# Substitutions in a minibinder against a Mor domain protein

The starting design is an 81-residue minibinder that rests its second and third helices against the target, a bacterial Mor transcription activator domain-containing protein.

Target sequence: MTIDELETAMGEAALVTLLRYFGGRRLYVPRNMHADHHIACVVGTDAALALAELVRGEYVDLPTLARYDRMDKRNRIVGLRKKGKSLDMIAWECGCSRRYVMQVCKESREEIDREIPGPKFRQMDLPIFAGAR

Starting design: SVLEEFLAGLAELAQIAKEYADSEEVKNGARGLLLFFTDKLKAAGGNPRAIREALRKQKRLTRSLRKFARKYEPEKARANQ

The two are predicted to dock like this:
């Protein structure tokens, strides 16, 4: 069970609420979820039903909200880098230092390298591109 | 007063967490509700109507948690006594 699967099933707002009140611990999710269950009352019945359908009567080890927020920021940084945004622009959009963005991108280099478009740097260097039209 | 009833409800949730200390499922439910209603009390800002509304929900959820504990952790309930 990944945090991405939980987010897809519940939605981000409900997942953040779940982690705020139940995060950092093992949570048992009954197969027969209902509106009076403490999870449903806290996160909303629809989100709790989606969670129960995904987990199907087992426990889930939840990250802390702080850990989730760090993971979410890392994923946003990597996603923006894959789209070709500069380190400075990513830092501005994500509200963090350029140094932190650079560290995240370094740690995720293998994933980012798989998604890097063709030689965009070399496209700008081609004389034909610069003058051929 | 409604505030005193609300605080007694928070104490009840804390007692459930102690009573079921060996059950992660019940303990985490109680701790989650304790934090949730602490946040509700803060949001109420001393407004008696807001506290009363939250108190009704607190009583319902505490009852639901004890029902969950009895149904799914009867052996844990005996072990904690």
């Amino acid at each position: 069970m990944t945090i991405d699967e939980l987010e897809t099933a519940m939605g981000e707002a409900a997942l953040v609420t779940l982690l705020r009140y139940f995060g950092g611990r093992r949570l048992y999710v009954p197969r027969n979820m209902h509106a009076d269950h403490h999870i449903a009352c806290v996160v909303g019945t629809d989100a709790a039903l989606a969670l129960a359908e995904l987990v199907r009567g087992e426990y889930v080890d939840l990250p802390t909200l702080a850990r989730y927020d760090r993971m979410d920021k890392r994923n946003r940084i990597v996603g923006l880098r894959k789209k070709g945004k500069s380190l400075d622009m990513i830092a501005w959009e994500c509200g963090c230092s350029r140094r932190y963005v650079m560290q995240v991108c370094k740690e995720s280099r293998e994933e980012i390298d798989r998604e890097i478009p063709g030689p965009k740097f070399r496209q700008m260097d081609l004389p034909i591109f610069a003058g051929a039209r | 007063s409604v505030l005193e009833e609300f605080l007694a409800g928070l104490a009840e949730l804390a007692q459930i967490a102690k009573e079921y200390a060996d059950s992660e499922e019940v303990k985490n439910g109680a701790r989650g509700l304790l934090l949730f209603f602490t946040d509700k009390l803060k949001a109420a800002g001393g407004n008696p109507r807001a506290i009363r509304e939250a108190l009704r929900k607190q009583k319902r959820l505490t009852r639901s948690l004890r029902k969950f504990a009895r149904k799914y952790e009867p052996e844990k309930a005996r072990a904690n006594q």

On binder helix 2, Leu33, Leu35 and Phe36 cover a patch formed by the target's Tyr21, His38 and Val42, flanked by polar Glu25, Asn28 and Asp39. From helix 3, Arg60 and Ser64 engage target Asp36, Leu61 meets target Cys41, and Phe68 lies against target Tyr28 and His38.

All structures and outcomes here are computed predictions, untested by experiment. Each round alters the current lead, the best binder so far, and is compared with it.

## Glu25→Ile

I'm tempted to drop Glu25→Ile from the panel. Would that mean missing a better binder? No, drop it; predicted binding declines.

Binder Glu25 rests against target Tyr28. Isoleucine could in principle suit an aromatic neighbour, but this variant cannot be placed reliably on the target, leaving the cause unclear.

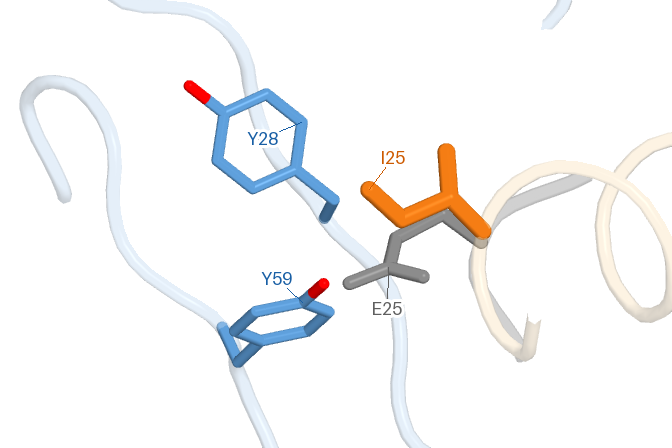
Glu25→Ile near target Tyr28 and Tyr59, with the old side chain gray, the new one orange and target residues blue. Only one of the repeated predictions is pictured each time, with dashes for its possible hydrogen bonds; some don't hold up in repeat predictions, and the text doesn't count them.

## Asn28→Trp + Lys57→Ala

Weaker or stronger: the binder with Asn28→Trp + Lys57→Ala? Neither, in the prediction, so the lead stays.

Tryptophan keeps Asn28's contact with target Arg25 but loses its hydrogen bond to the target's Arg26 backbone. Ala57 gives up a faint contact with target Cys41. Elsewhere, binder Tyr72 gains a hydrogen bond to target Tyr59, and binder Arg31 no longer sits near the like-charged target Arg25. Gains and losses may cancel.

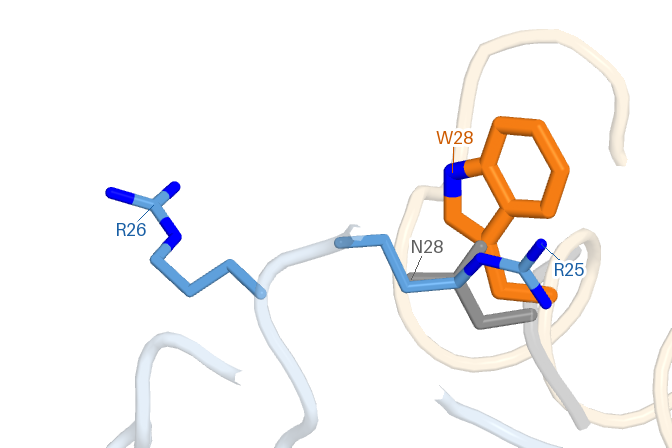
Asn28→Trp beside target Arg25 and Arg26.

## Gly32→Phe + Asp39→Trp

Up, down, or flat: binding after Gly32→Phe + Asp39→Trp? Down, as modelled.

Binder Gly32 grazes target Tyr21 and Phe22, while Asp39 forms a salt bridge with target Arg20 and a hydrogen bond to Tyr21. The variant's placement is uncertain; crowding at 32 or lost polar pairing at 39 could be responsible.

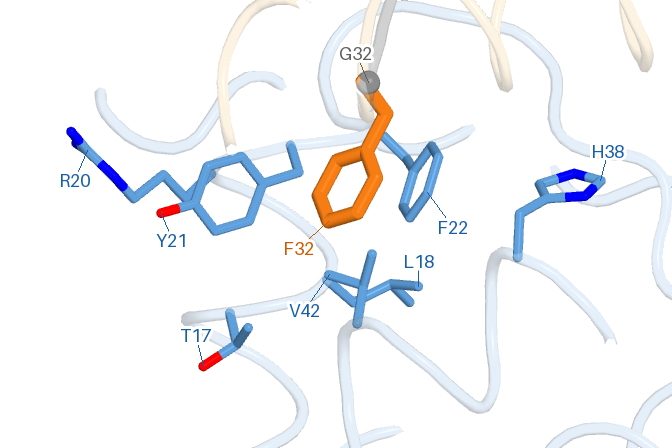
Gly32→Phe laid onto the earlier design's pose, near target Tyr21, Phe22 and His38.

## Asn28→Arg + Phe36→Tyr

Would dropping Asn28→Arg + Phe36→Tyr mean missing a better binder? No, binding is expected to decline.

No dependable structure emerges. Arginine may be repelled by target Arg25, which Asn28 touches, and tyrosine may bury a hydroxyl where Phe36 meets target Tyr21 and Val42. The two effects cannot be separated.

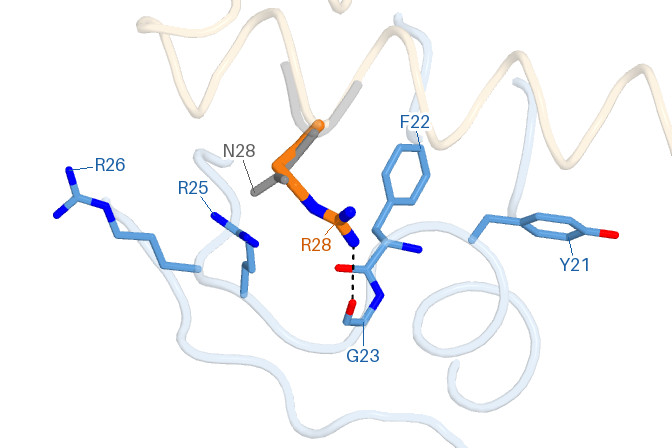
Asn28→Arg near target Phe22, Arg25 and Arg26.

## Asn28→Phe + Gly32→Asn

Weaker or stronger: the binder with Asn28→Phe + Gly32→Asn? Weaker, by prediction.

Phenylalanine's ring cannot reproduce Asn28's hydrogen bond to the target's Arg26 backbone, and Asn32 needs room beside target Tyr21 and Phe22. With the complex unresolved, either explanation is tentative.

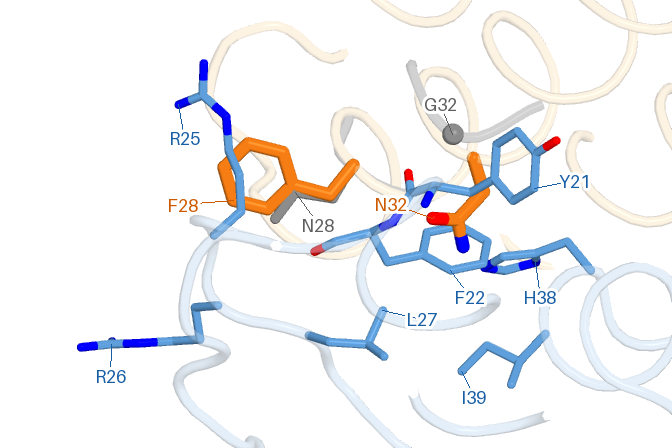
Asn28→Phe + Gly32→Asn laid onto the earlier pose, near target Tyr21, Phe22, Arg25 and Arg26.

## Glu25→Leu

Up, down, or flat: binding after Glu25→Leu? Predicted binding goes down.

Like isoleucine, leucine leaves the binder without a well-defined position. Since leucine suits helices well, the shared result suggests that the site beside target Tyr28 prefers glutamate's charge or polarity to a plain hydrocarbon.

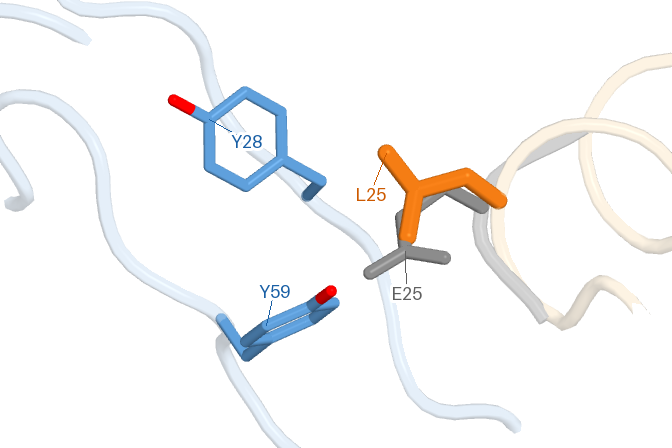
Glu25→Leu beside target Tyr28 and Tyr59.

## Asp39→Tyr + Leu65→Ser

I'm tempted to drop Asp39→Tyr + Leu65→Ser. Would I miss a better binder? No, computed binding declines.

Tyrosine removes the charge that pairs with target Arg20. Serine, a poorer helix former, replaces a leucine that brushes target His38. Either could matter, and the modelled arrangement is too uncertain to tell.

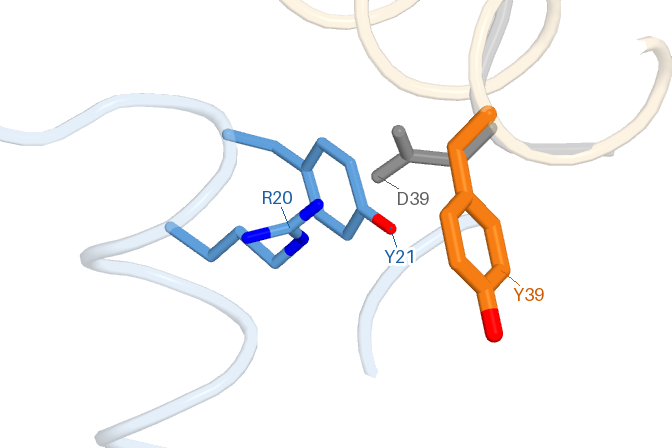
Asp39→Tyr laid onto the earlier pose, beside target Arg20 and Tyr21.

## Leu33→Ile + Leu61→His

Weaker or stronger: the binder with Leu33→Ile + Leu61→His? Much stronger, as predicted, and it becomes the current lead.

Ile33 stays against target His38. His61 keeps leucine's contact with target Cys41, while also touching target Asp36 and hydrogen-bonding to its backbone, something leucine's side chain cannot do. Binder Phe36 and Phe37 now reach Cys41, and binder Ser64 nestles against Asp36. The whole patch appears to fit more closely, though neither substitution can be credited alone.

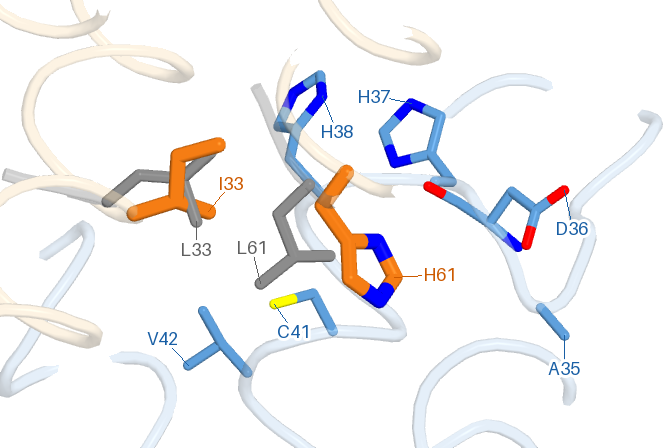
Leu33→Ile + Leu61→His near target Asp36, His38 and Cys41.

## Gly32→Met + Ser64→Lys

Up, down, or flat: binding after Gly32→Met + Ser64→Lys? Sharply down, in the prediction.

Long side chains replace small ones: Gly32 near target Tyr21 and Phe22, and Ser64, which hydrogen-bonds to the target's Asp36 backbone. Crowding is plausible at either site, but there is no reliable structure to confirm it.

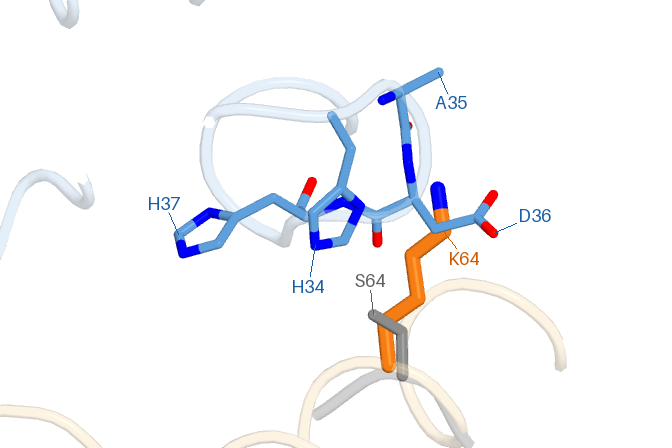
Ser64→Lys laid onto the earlier pose, near target His34, Asp36 and His37.

## Ile33→Val

Would leaving out Ile33→Val mean missing a better binder? No, it is predicted to bind about the same, and Ile33 stays.

Valine is one carbon smaller but still reaches target His38, so isoleucine's extra carbon seems to add little.

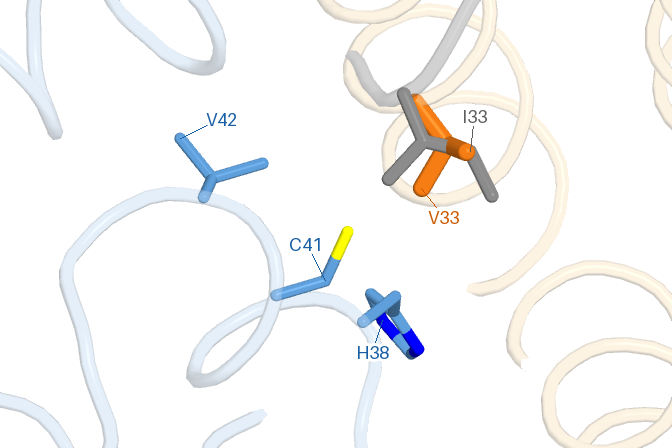
Ile33→Val beside target His38, Cys41 and Val42.

## Phe36→Met

Weaker or stronger: the binder with Phe36→Met? Far weaker, as modelled.

Binder Phe36 spans target Tyr21, Cys41 and Val42; with methionine, the binder finds no convincing seat. Both residues are hydrophobic, so this patch probably needs the breadth and rigidity of the ring.

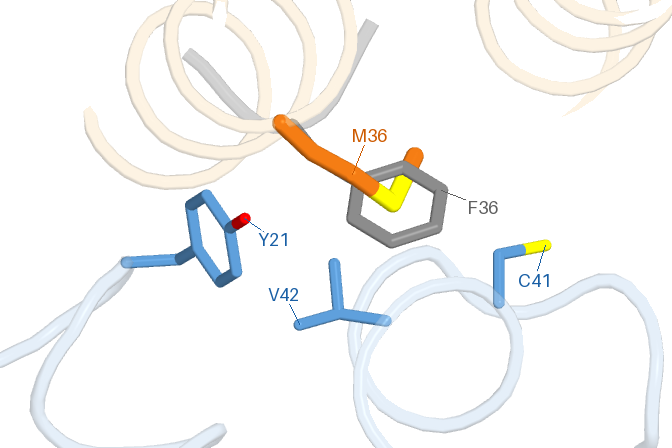
Phe36→Met among target Tyr21, Cys41 and Val42.

## Gly29→Asn

Up, down, or flat: binding after Gly29→Asn? Predicted binding drops steeply.

Binder Gly29 only skims target Phe22 and His38. Asparagine presses against His38 and hydrogen-bonds to it, and binder His61 also gains contact there, while binder Ser64 loses its close fit against target Asp36. These contacts do not explain so large a loss: a new hydrogen bond guarantees nothing.

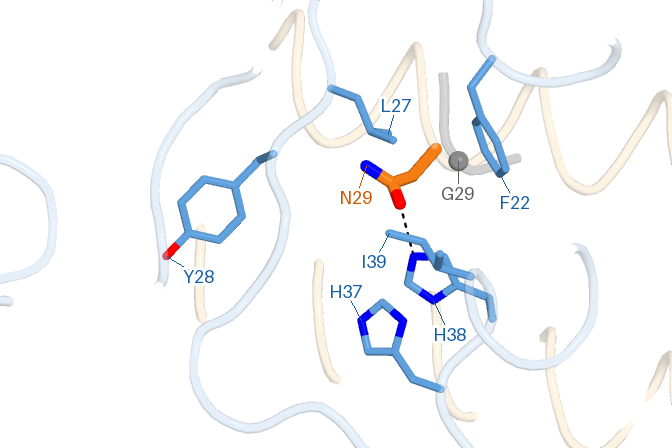
Gly29→Asn near target Phe22, Tyr28 and His38.

## Glu24→Asp + Ser64→Asp

I'm tempted to drop Glu24→Asp + Ser64→Asp. Would I miss a better binder? No, expected binding falls a long way.

The first substitution shortens a side chain that scarcely reaches target Arg26; the second puts negative charge beside target Asp36. Repulsion there is a reasonable guess, but the placement is unreliable and neither substitution is tested alone.

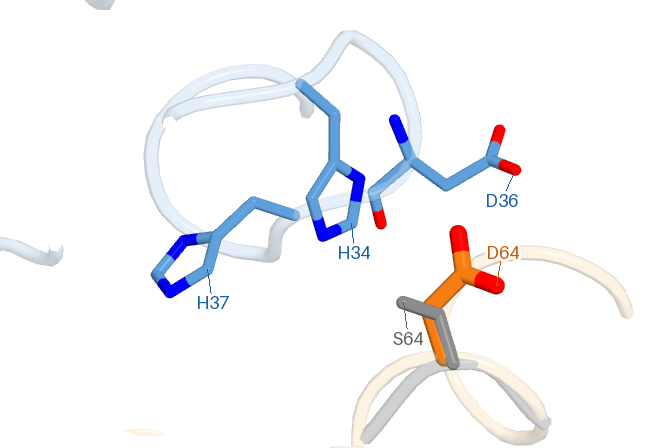
Ser64→Asp laid onto the earlier pose, near target His34, Asp36 and His37.

## Arg31→Ile

Weaker or stronger: the binder with Arg31→Ile? Stronger, by prediction, making this the current lead.

Binder Arg31 holds a positive charge close to target Arg25. Isoleucine is neutral and makes only glancing contact with that residue, so the gain probably comes from relieving repulsion.

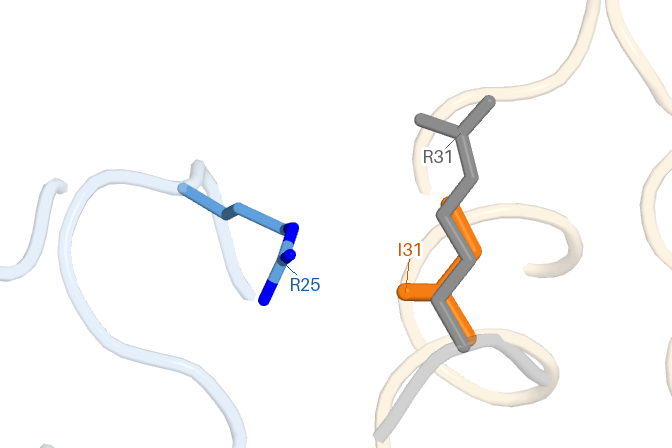
Arg31→Ile beside target Arg25.

## Asn28→Trp + Gly32→Phe

Up, down, or flat: binding after Asn28→Trp + Gly32→Phe? Far down, as computed.

In the lead, Asn28 engages target Arg25 and Arg26, and Gly32 lies by target Tyr21 and Phe22. The variant's contacts cannot be trusted. Because Trp28 is tolerated alongside Ala57 in the starting design, suspicion falls on bulk at 32.

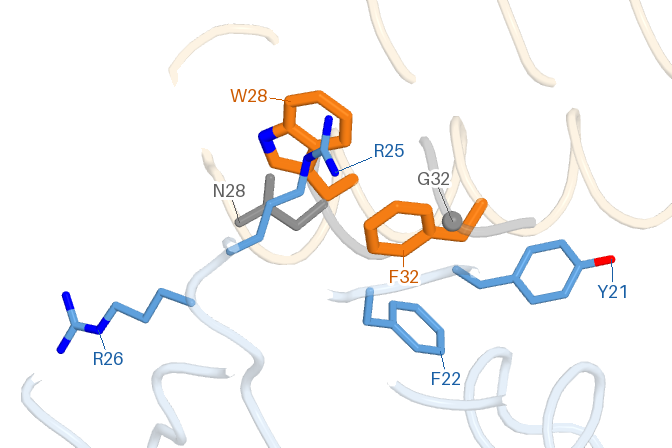
Asn28→Trp + Gly32→Phe near target Tyr21, Phe22, Arg25 and Arg26.

## Ile31→Val + Phe68→Val

I'm tempted to drop Ile31→Val + Phe68→Val. Would I miss a better binder? Yes, keep it; predicted binding improves, and it becomes the current lead.

Val31, like isoleucine, just brushes target Arg25. Val68 gives up phenylalanine's contacts with target Tyr28 and His38. Binder Glu25 also loses the hydrogen bond and contact it has with target Tyr59 in the preceding lead, and binder Tyr72 leaves target Tyr28. These losses do not explain the gain, which belongs to the pair.

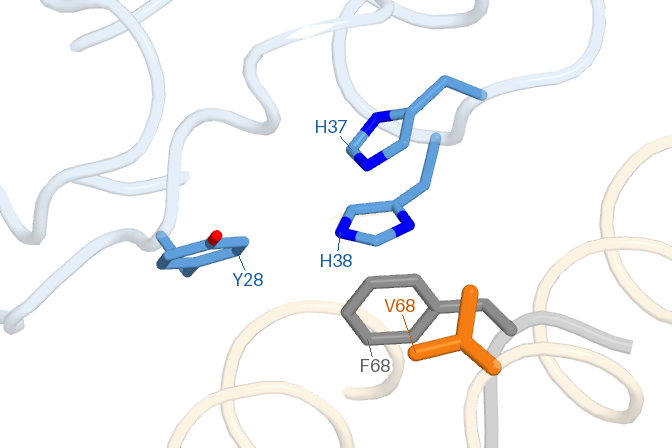
Phe68→Val near target Tyr28, His37 and His38.

## Lys57→Gln

Weaker or stronger: the binder with Lys57→Gln? Neither, as modelled, so Lys57 stays.

In the current lead, Lys57 lies against target Cys41 and hydrogen-bonds to its backbone. Glutamine makes no lasting contact, suggesting that those interactions contribute little.

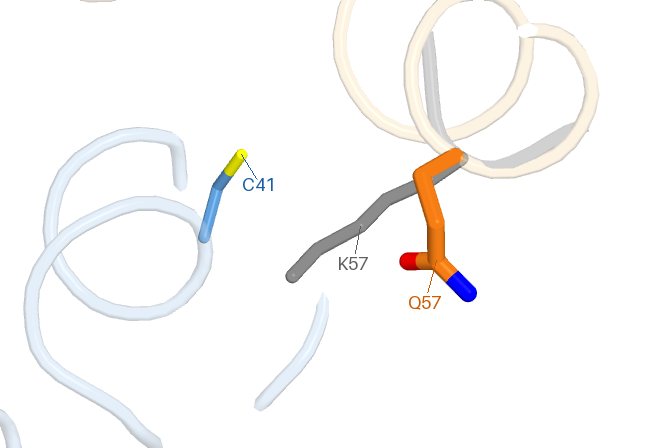
Lys57→Gln near target Cys41.

## Val31→Phe + His61→Tyr

Up, down, or flat: binding after Val31→Phe + His61→Tyr? Flat, in the prediction, and neither is carried forward.

Phe31 makes fuller contact with target Arg25. Tyr61 still touches target Asp36 and Cys41, adds target His37, and shifts the backbone hydrogen bond from Asp36 to target Ala35. Binder Arg60 also bonds to Ala35's backbone but no longer rests on Asp36. This looks like an exchange of comparable interactions.

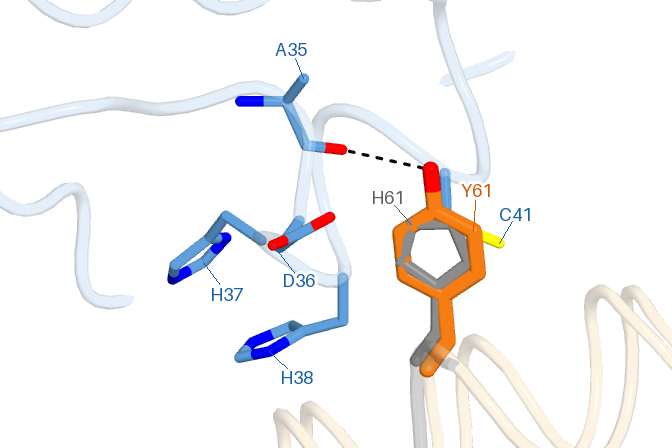
His61→Tyr near target Ala35, Asp36, His37 and Cys41.

## Asn28→Phe

Would dropping Asn28→Phe mean missing a better binder? No, predicted binding is about the same, and Asn28 stays.

The ring keeps contact with target Arg25 without the hydrogen bond to the target's Arg26 backbone, so that bond appears replaceable. This points to Gly32→Asn as the likelier problem in their earlier pairing, although the leads differ.

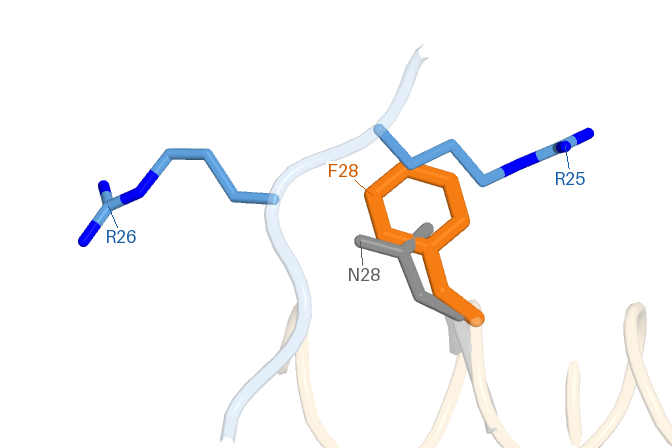
Asn28→Phe beside target Arg25 and Arg26.

## What the target wants from a binder

The best design overall carries Arg31→Val + Leu33→Ile + Leu61→His + Phe68→Val. It is predicted to bind far better than the start, with a confidently modelled interface.

Final design: SVLEEFLAGLAELAQIAKEYADSEEVKNGAVGILLFFTDKLKAAGGNPRAIREALRKQKRHTRSLRKVARKYEPEKARANQ

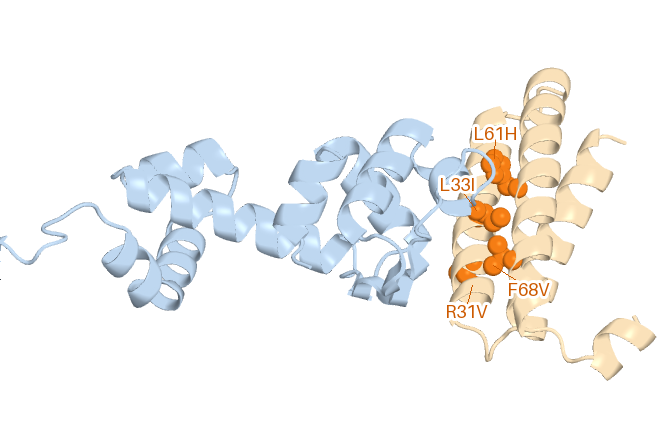
The whole final complex, with the target pale blue, the binder pale orange and side chains that differ from the start as orange spheres.

On binder helix 2, the predictions favor a hydrophobic centre: the Phe36 ring across target Tyr21, Cys41 and Val42, supported by binder Leu35 and Phe37, with isoleucine or valine at 33 against target His38. Around it, binder Glu24 pairs with target Arg26, Glu25 rests on target Tyr28, and Asp39 hydrogen-bonds to target Tyr21.

On helix 3, they favor a hydrogen-bonding ring at 61 that reaches the target's loop backbone, with binder Arg60 and a small, polar Ser64 beside target Asp36. The evidence at 39, 61 and 64 comes only from paired substitutions, and Arg60 is never varied. Binder positions 28 and 57 are more forgiving, and 68 needs no ring.

The predictions argue against positive charge at binder position 31, aliphatic residues at 25, a flexible chain at 36, and probably long or acidic residues at 64. They favor keeping glycine at 29 and, on paired evidence, at 32, where the binder's helix seems to pass too close to the target for the larger side chains tried.